The target was S-protein homolog 13 (SPH13) from Arabidopsis thaliana.

Target sequence: GRLELKNEISGVASVRKAKLAVRCWSNEDDLGWNMLKPKQSRIWKFTTMNMWPFQKTEFRCQFRSGFGTTNEDVVTVFSVKDGFRKQCGVGGDECFWVAKRDGFYLRRIVKDGGGDSRKKYVDVLKSKWVWKW

Starting nanobody (VHH), numbered sequentially along the chain: QVQLQESGGGLVQAGGSLRLSCAASGFTFDDVAMGWYRQAPGKEREFVATISWEGNTYYADSVKGRFTISRDNAKNTVYLQMNSLKPEDTAVYYCARLEFDSTRWTYDYWGQGTQVTVSS

All structures and effects described here are a structural model's predictions, plausible but not verified by experiment.

The first trial, T50I, changed a CDR2 residue of the binder. Thr50 hydrogen-bonded to the target's Trp131 and to the backbone of its Trp133, and also rested against Trp133. Predicted affinity fell sharply, and the starting design was kept. The model could not place the variant on the target with confidence. Isoleucine has no hydroxyl and is larger than threonine, so lost hydrogen bonding, crowding or both may have been responsible.

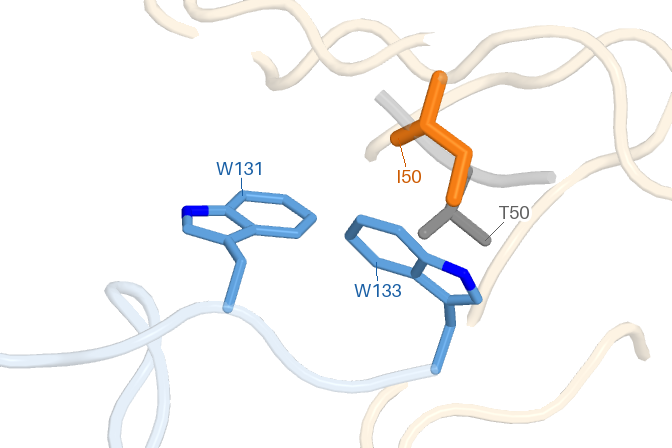
T50I beside target Trp131 and Trp133, with the old side chain in gray, the new one in orange and the target's residues in blue. Dashes in these pictures mark polar contacts in a single prediction; only those that persist from model to model count as bonds in the text.

T50S replaced the same threonine, with its hydrogen bonds to the target's Trp131 and Trp133, by serine. The calculation favored this variant, and it became the best design so far. Ser50 kept the hydrogen bonds but no longer leaned on Trp133, while the binder's Leu98 came into contact with both tryptophans. Removing the methyl group while keeping the hydroxyl probably let these rings settle more comfortably against the binder.

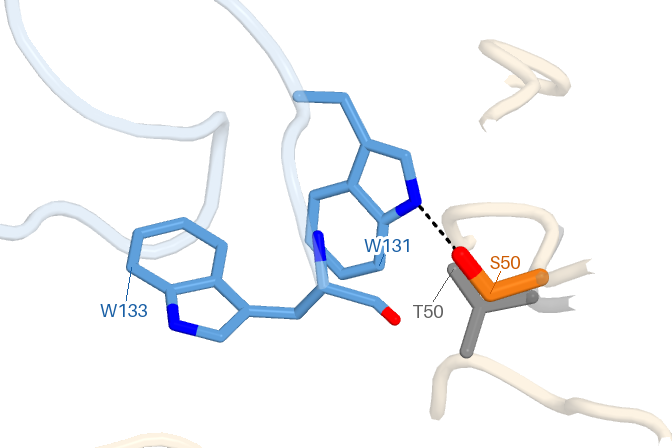
T50S with the target's Trp131 and Trp133.

In CDR1, D31S altered an aspartate that lay against the target's Lys17 and formed a salt bridge with it. The variant was predicted to bind far worse, so Asp31 stayed. No reliable binding arrangement emerged from which to read new contacts. Serine is shorter and uncharged, which suggested that the charge pairing with Lys17 had helped to hold this loop in place.

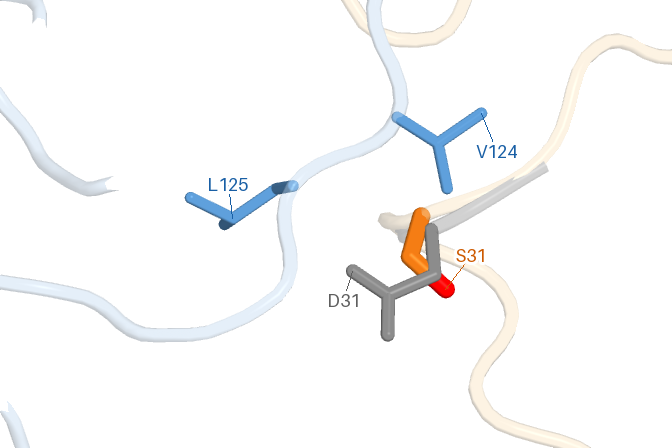
D31S, with the earlier binder superimposed on the variant's pose and target Val124 and Leu125 drawn.

W53A cut back a CDR2 tryptophan that touched the target's Lys17, Gly66 and Phe67. The change was predicted to be harmless but no improvement, and it was not carried forward. Ala53 only grazed Lys17, and the binder's Asp30 and Asp31 lost their interactions with that lysine, including the salt bridge. The binder's Glu54 paired with Lys17 instead, which may have offset the losses. Elsewhere, the binder's Arg104 came close to the target's Arg64, a residue of like charge.

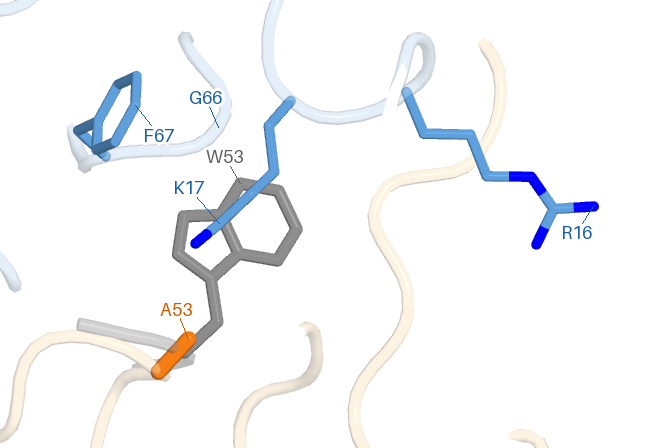
W53A among target residues Arg16, Lys17, Gly66 and Phe67.

The next trial, V32F, put an aromatic ring in CDR1, where Val32 had only brushed the target's Arg16. Predicted affinity stayed about level, and valine was retained. Phe32 lay against Arg16, the binder's Asp31 gained a backbone hydrogen bond to that arginine, and its Thr103 reached the target's Asn34. However, the binder's Leu98 drew away from target Trp131 and Trp133, so gains and losses may have canceled.

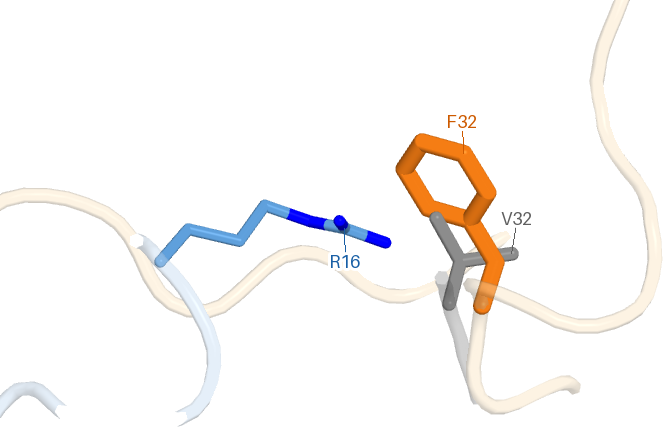
V32F next to the target's Arg16.

V32W tried a larger ring in place of the same valine at the edge of target Arg16. The calculation neither favored nor disfavored it, leaving the best design so far unchanged. Trp32 also rested on Arg16, and the backbone hydrogen bond from binder Asp31 appeared again. Once more there seemed to be a price elsewhere: the binder's Asp30, Trp53 and Leu98 lost contacts with the target's Lys17, Gly66 and Trp131, respectively.

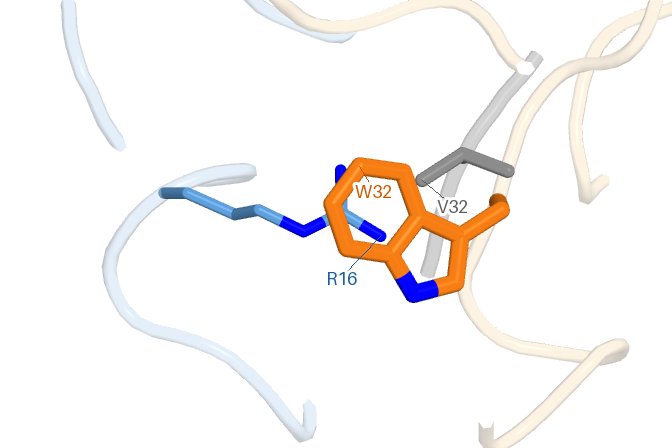
V32W next to the target's Arg16.

With V32Y, tyrosine replaced that valine and its glancing contact with target Arg16. This was predicted to boost binding, and the change joined T50S in the best design so far. Tyr32 lay against Arg16, and binder Asp31 made its backbone hydrogen bond there, this time with nothing lost elsewhere. An aromatic ring suits the flat, positively charged end of an arginine, but phenylalanine and tryptophan had offered rings too. Tyrosine's advantage probably lay in fitting without disturbing the rest of the interface.

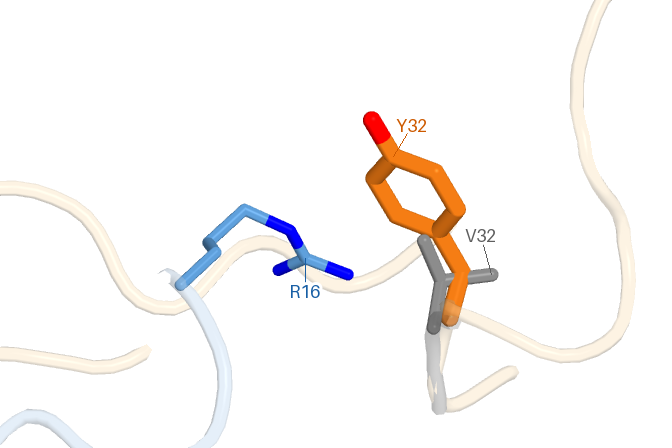
V32Y next to the target's Arg16.

In CDR3, R104K exchanged one basic residue for another where Arg104 made only slight contact with the target's Arg64. Predicted binding was essentially unchanged, and the variant was set aside. Lys104 was just as marginal a neighbor to Arg64 and kept the positive charge, which may be why little happened. The binder's Ser102 gained contact with target Met35, while its Thr103 lost contact with target Ala21.

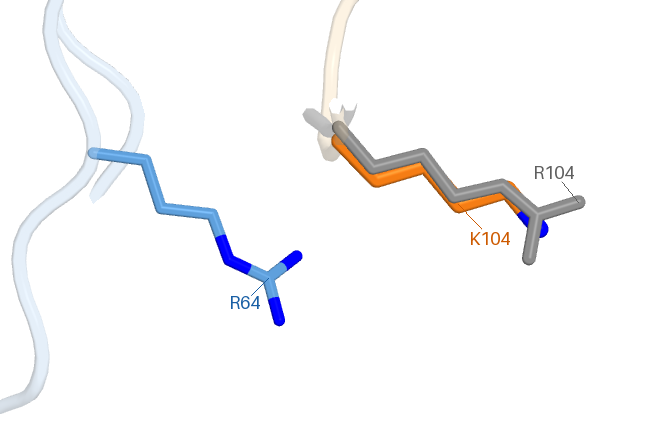
R104K with target Arg64.

S52R placed a long, charged side chain in CDR2, where the small Ser52 sat against the target's Trp131. The calculation strongly disfavored it, and serine remained. The model found no trustworthy pose for the complex. A likely explanation was that arginine could not be accommodated in the space beside the tryptophan ring.

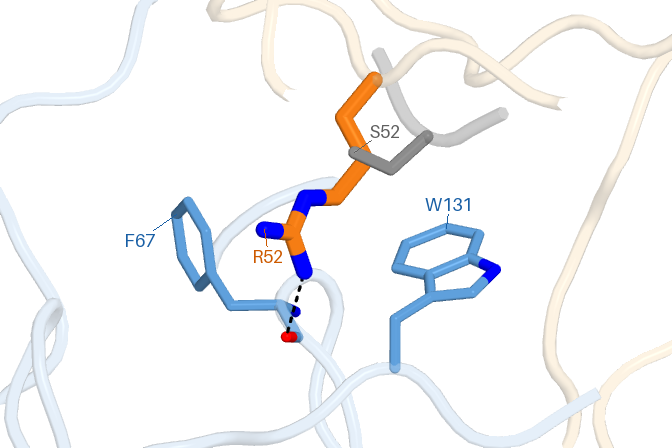
S52R with the target's Phe67 and Trp131.

R104S removed the charge from the binder arginine that skimmed target Arg64. Predicted affinity neither rose nor fell appreciably, so the best design so far stood. Ser104 scarcely reached Arg64. The binder's Phe100 picked up target Leu20 and Met35, and its Ser102 also met Met35, but its Thr103 let go of target Ala21 and Trp33. Removing the positive charge was apparently not enough to make a difference.

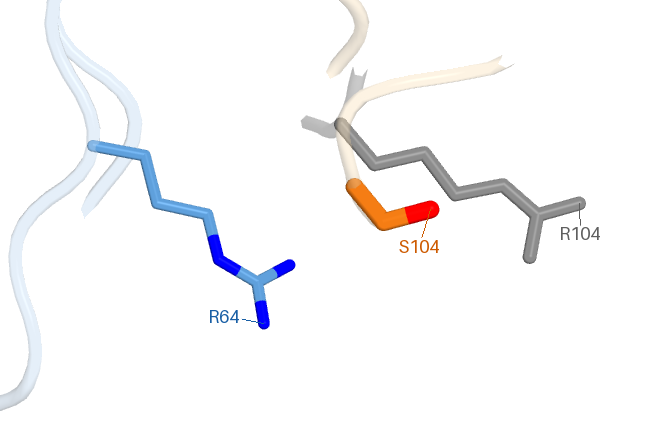
R104S with target Arg64.

S102M lengthened a CDR3 residue that lightly touched the target's Ala21 and Met35. The change was predicted to be neutral and was not kept. Despite its longer, hydrophobic side chain, Met102 engaged those residues no more closely, suggesting that this position lay at the fringe of the interface. Nearby, binder Phe100 gained contact with Met35 and binder Thr103 lost contact with Ala21.

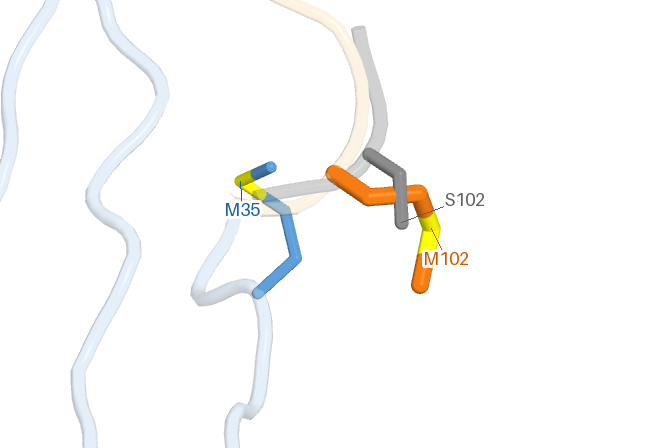
S102M beside the target's Met35.

R104D reversed the charge of the binder's Arg104, still only loosely in touch with target Arg64. Predicted affinity rose, and the change was carried forward with T50S and V32Y. Asp104 pressed against Arg64 and formed a salt bridge with it, and the neighboring Thr103 gained contact with target Met35. Since lysine and serine had made little difference, the benefit most likely came from supplying an opposite charge.

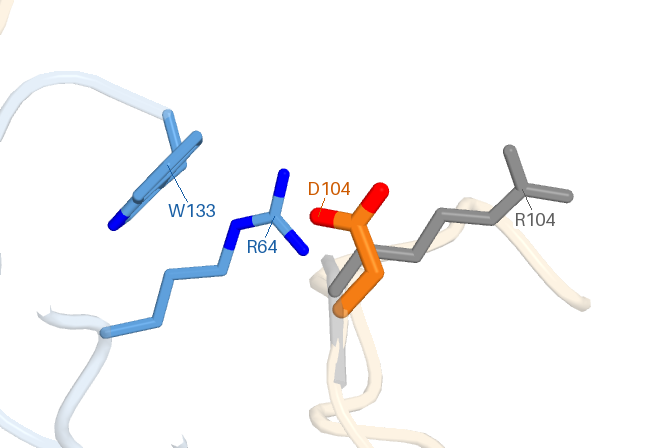
R104D with the target's Arg64 and Trp133.

S50F returned to the binder's Ser50, which at this stage hydrogen-bonded to target Trp131. The change was predicted to be very harmful, and serine was retained. The variant could not be confidently positioned on the target. Like isoleucine, phenylalanine added bulk and removed the hydroxyl, so both results pointed to a need for a small hydrogen-bonding residue, without separating the effects of size and polarity.

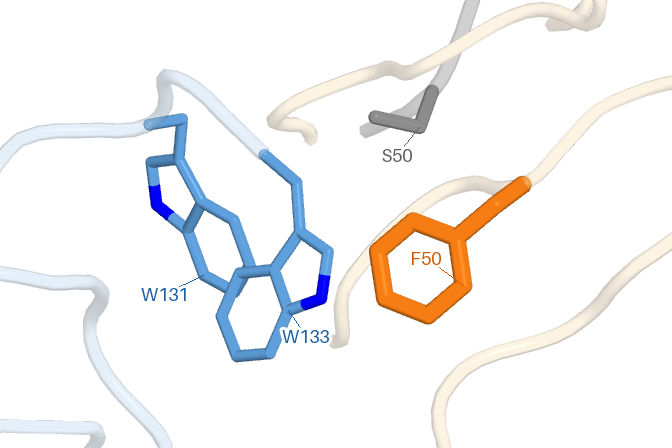
S50F beside target Trp131 and Trp133.

T57L altered a CDR2 threonine that made only a faint contact with the target's Trp131. It was predicted to diminish binding and was not adopted. Leu57 remained at the margin of Trp131. The binder's Trp53, Phe100 and Thr103 lost contact with target Phe67, Gly66 and Asn34, respectively, although Phe100 gained Met35. The contacts at position 57 itself did not explain the result; threonine may have supported the local backbone shape and thus the seating of the binder.

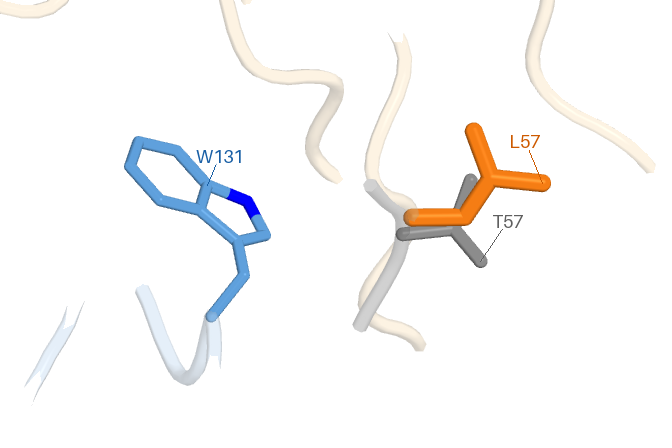
T57L with the target's Trp131.

The best design overall carried V32Y+T50S+R104D. It was predicted to bind far better than the starting design, with moderate confidence in the modelled interface.

Final sequence: QVQLQESGGGLVQAGGSLRLSCAASGFTFDDYAMGWYRQAPGKEREFVASISWEGNTYYADSVKGRFTISRDNAKNTVYLQMNSLKPEDTAVYYCARLEFDSTDWTYDYWGQGTQVTVSS

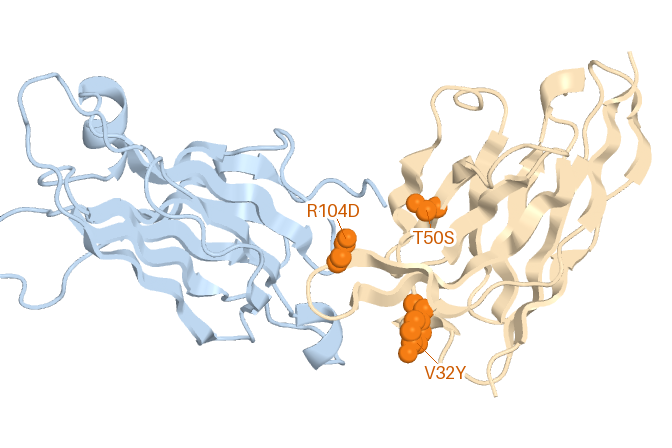
The whole final complex, with the target in pale blue, the binder in pale orange and the side chains of V32Y+T50S+R104D as orange spheres.

Taken together, the predictions favored a binder that met the target's basic residues with acidic ones: Asp31 for Lys17, Glu99 for Arg16, Glu54 for Arg101 and Asp104 for Arg64. They also favored tyrosine at binder position 32 against Arg16, and small residues beside target Trp131, with a hydrogen-bonding serine at position 50 and serine retained at 52. The binder's Phe47, Tyr58, Leu98 and Trp105 gathered around target Trp133, while its Phe100 and Thr103 covered the surface around target Ala21 and Arg64. These residues, like Glu54 and Glu99, were never varied, so their importance was inferred from contacts alone.

Binder positions 53 and 102 tolerated the replacements tried, without predicted gain. The calculation disfavored leucine in place of Thr57, and weighed most heavily against trading the acidic Asp31 for serine or putting bulky side chains at positions 50 and 52, next to the target's tryptophans.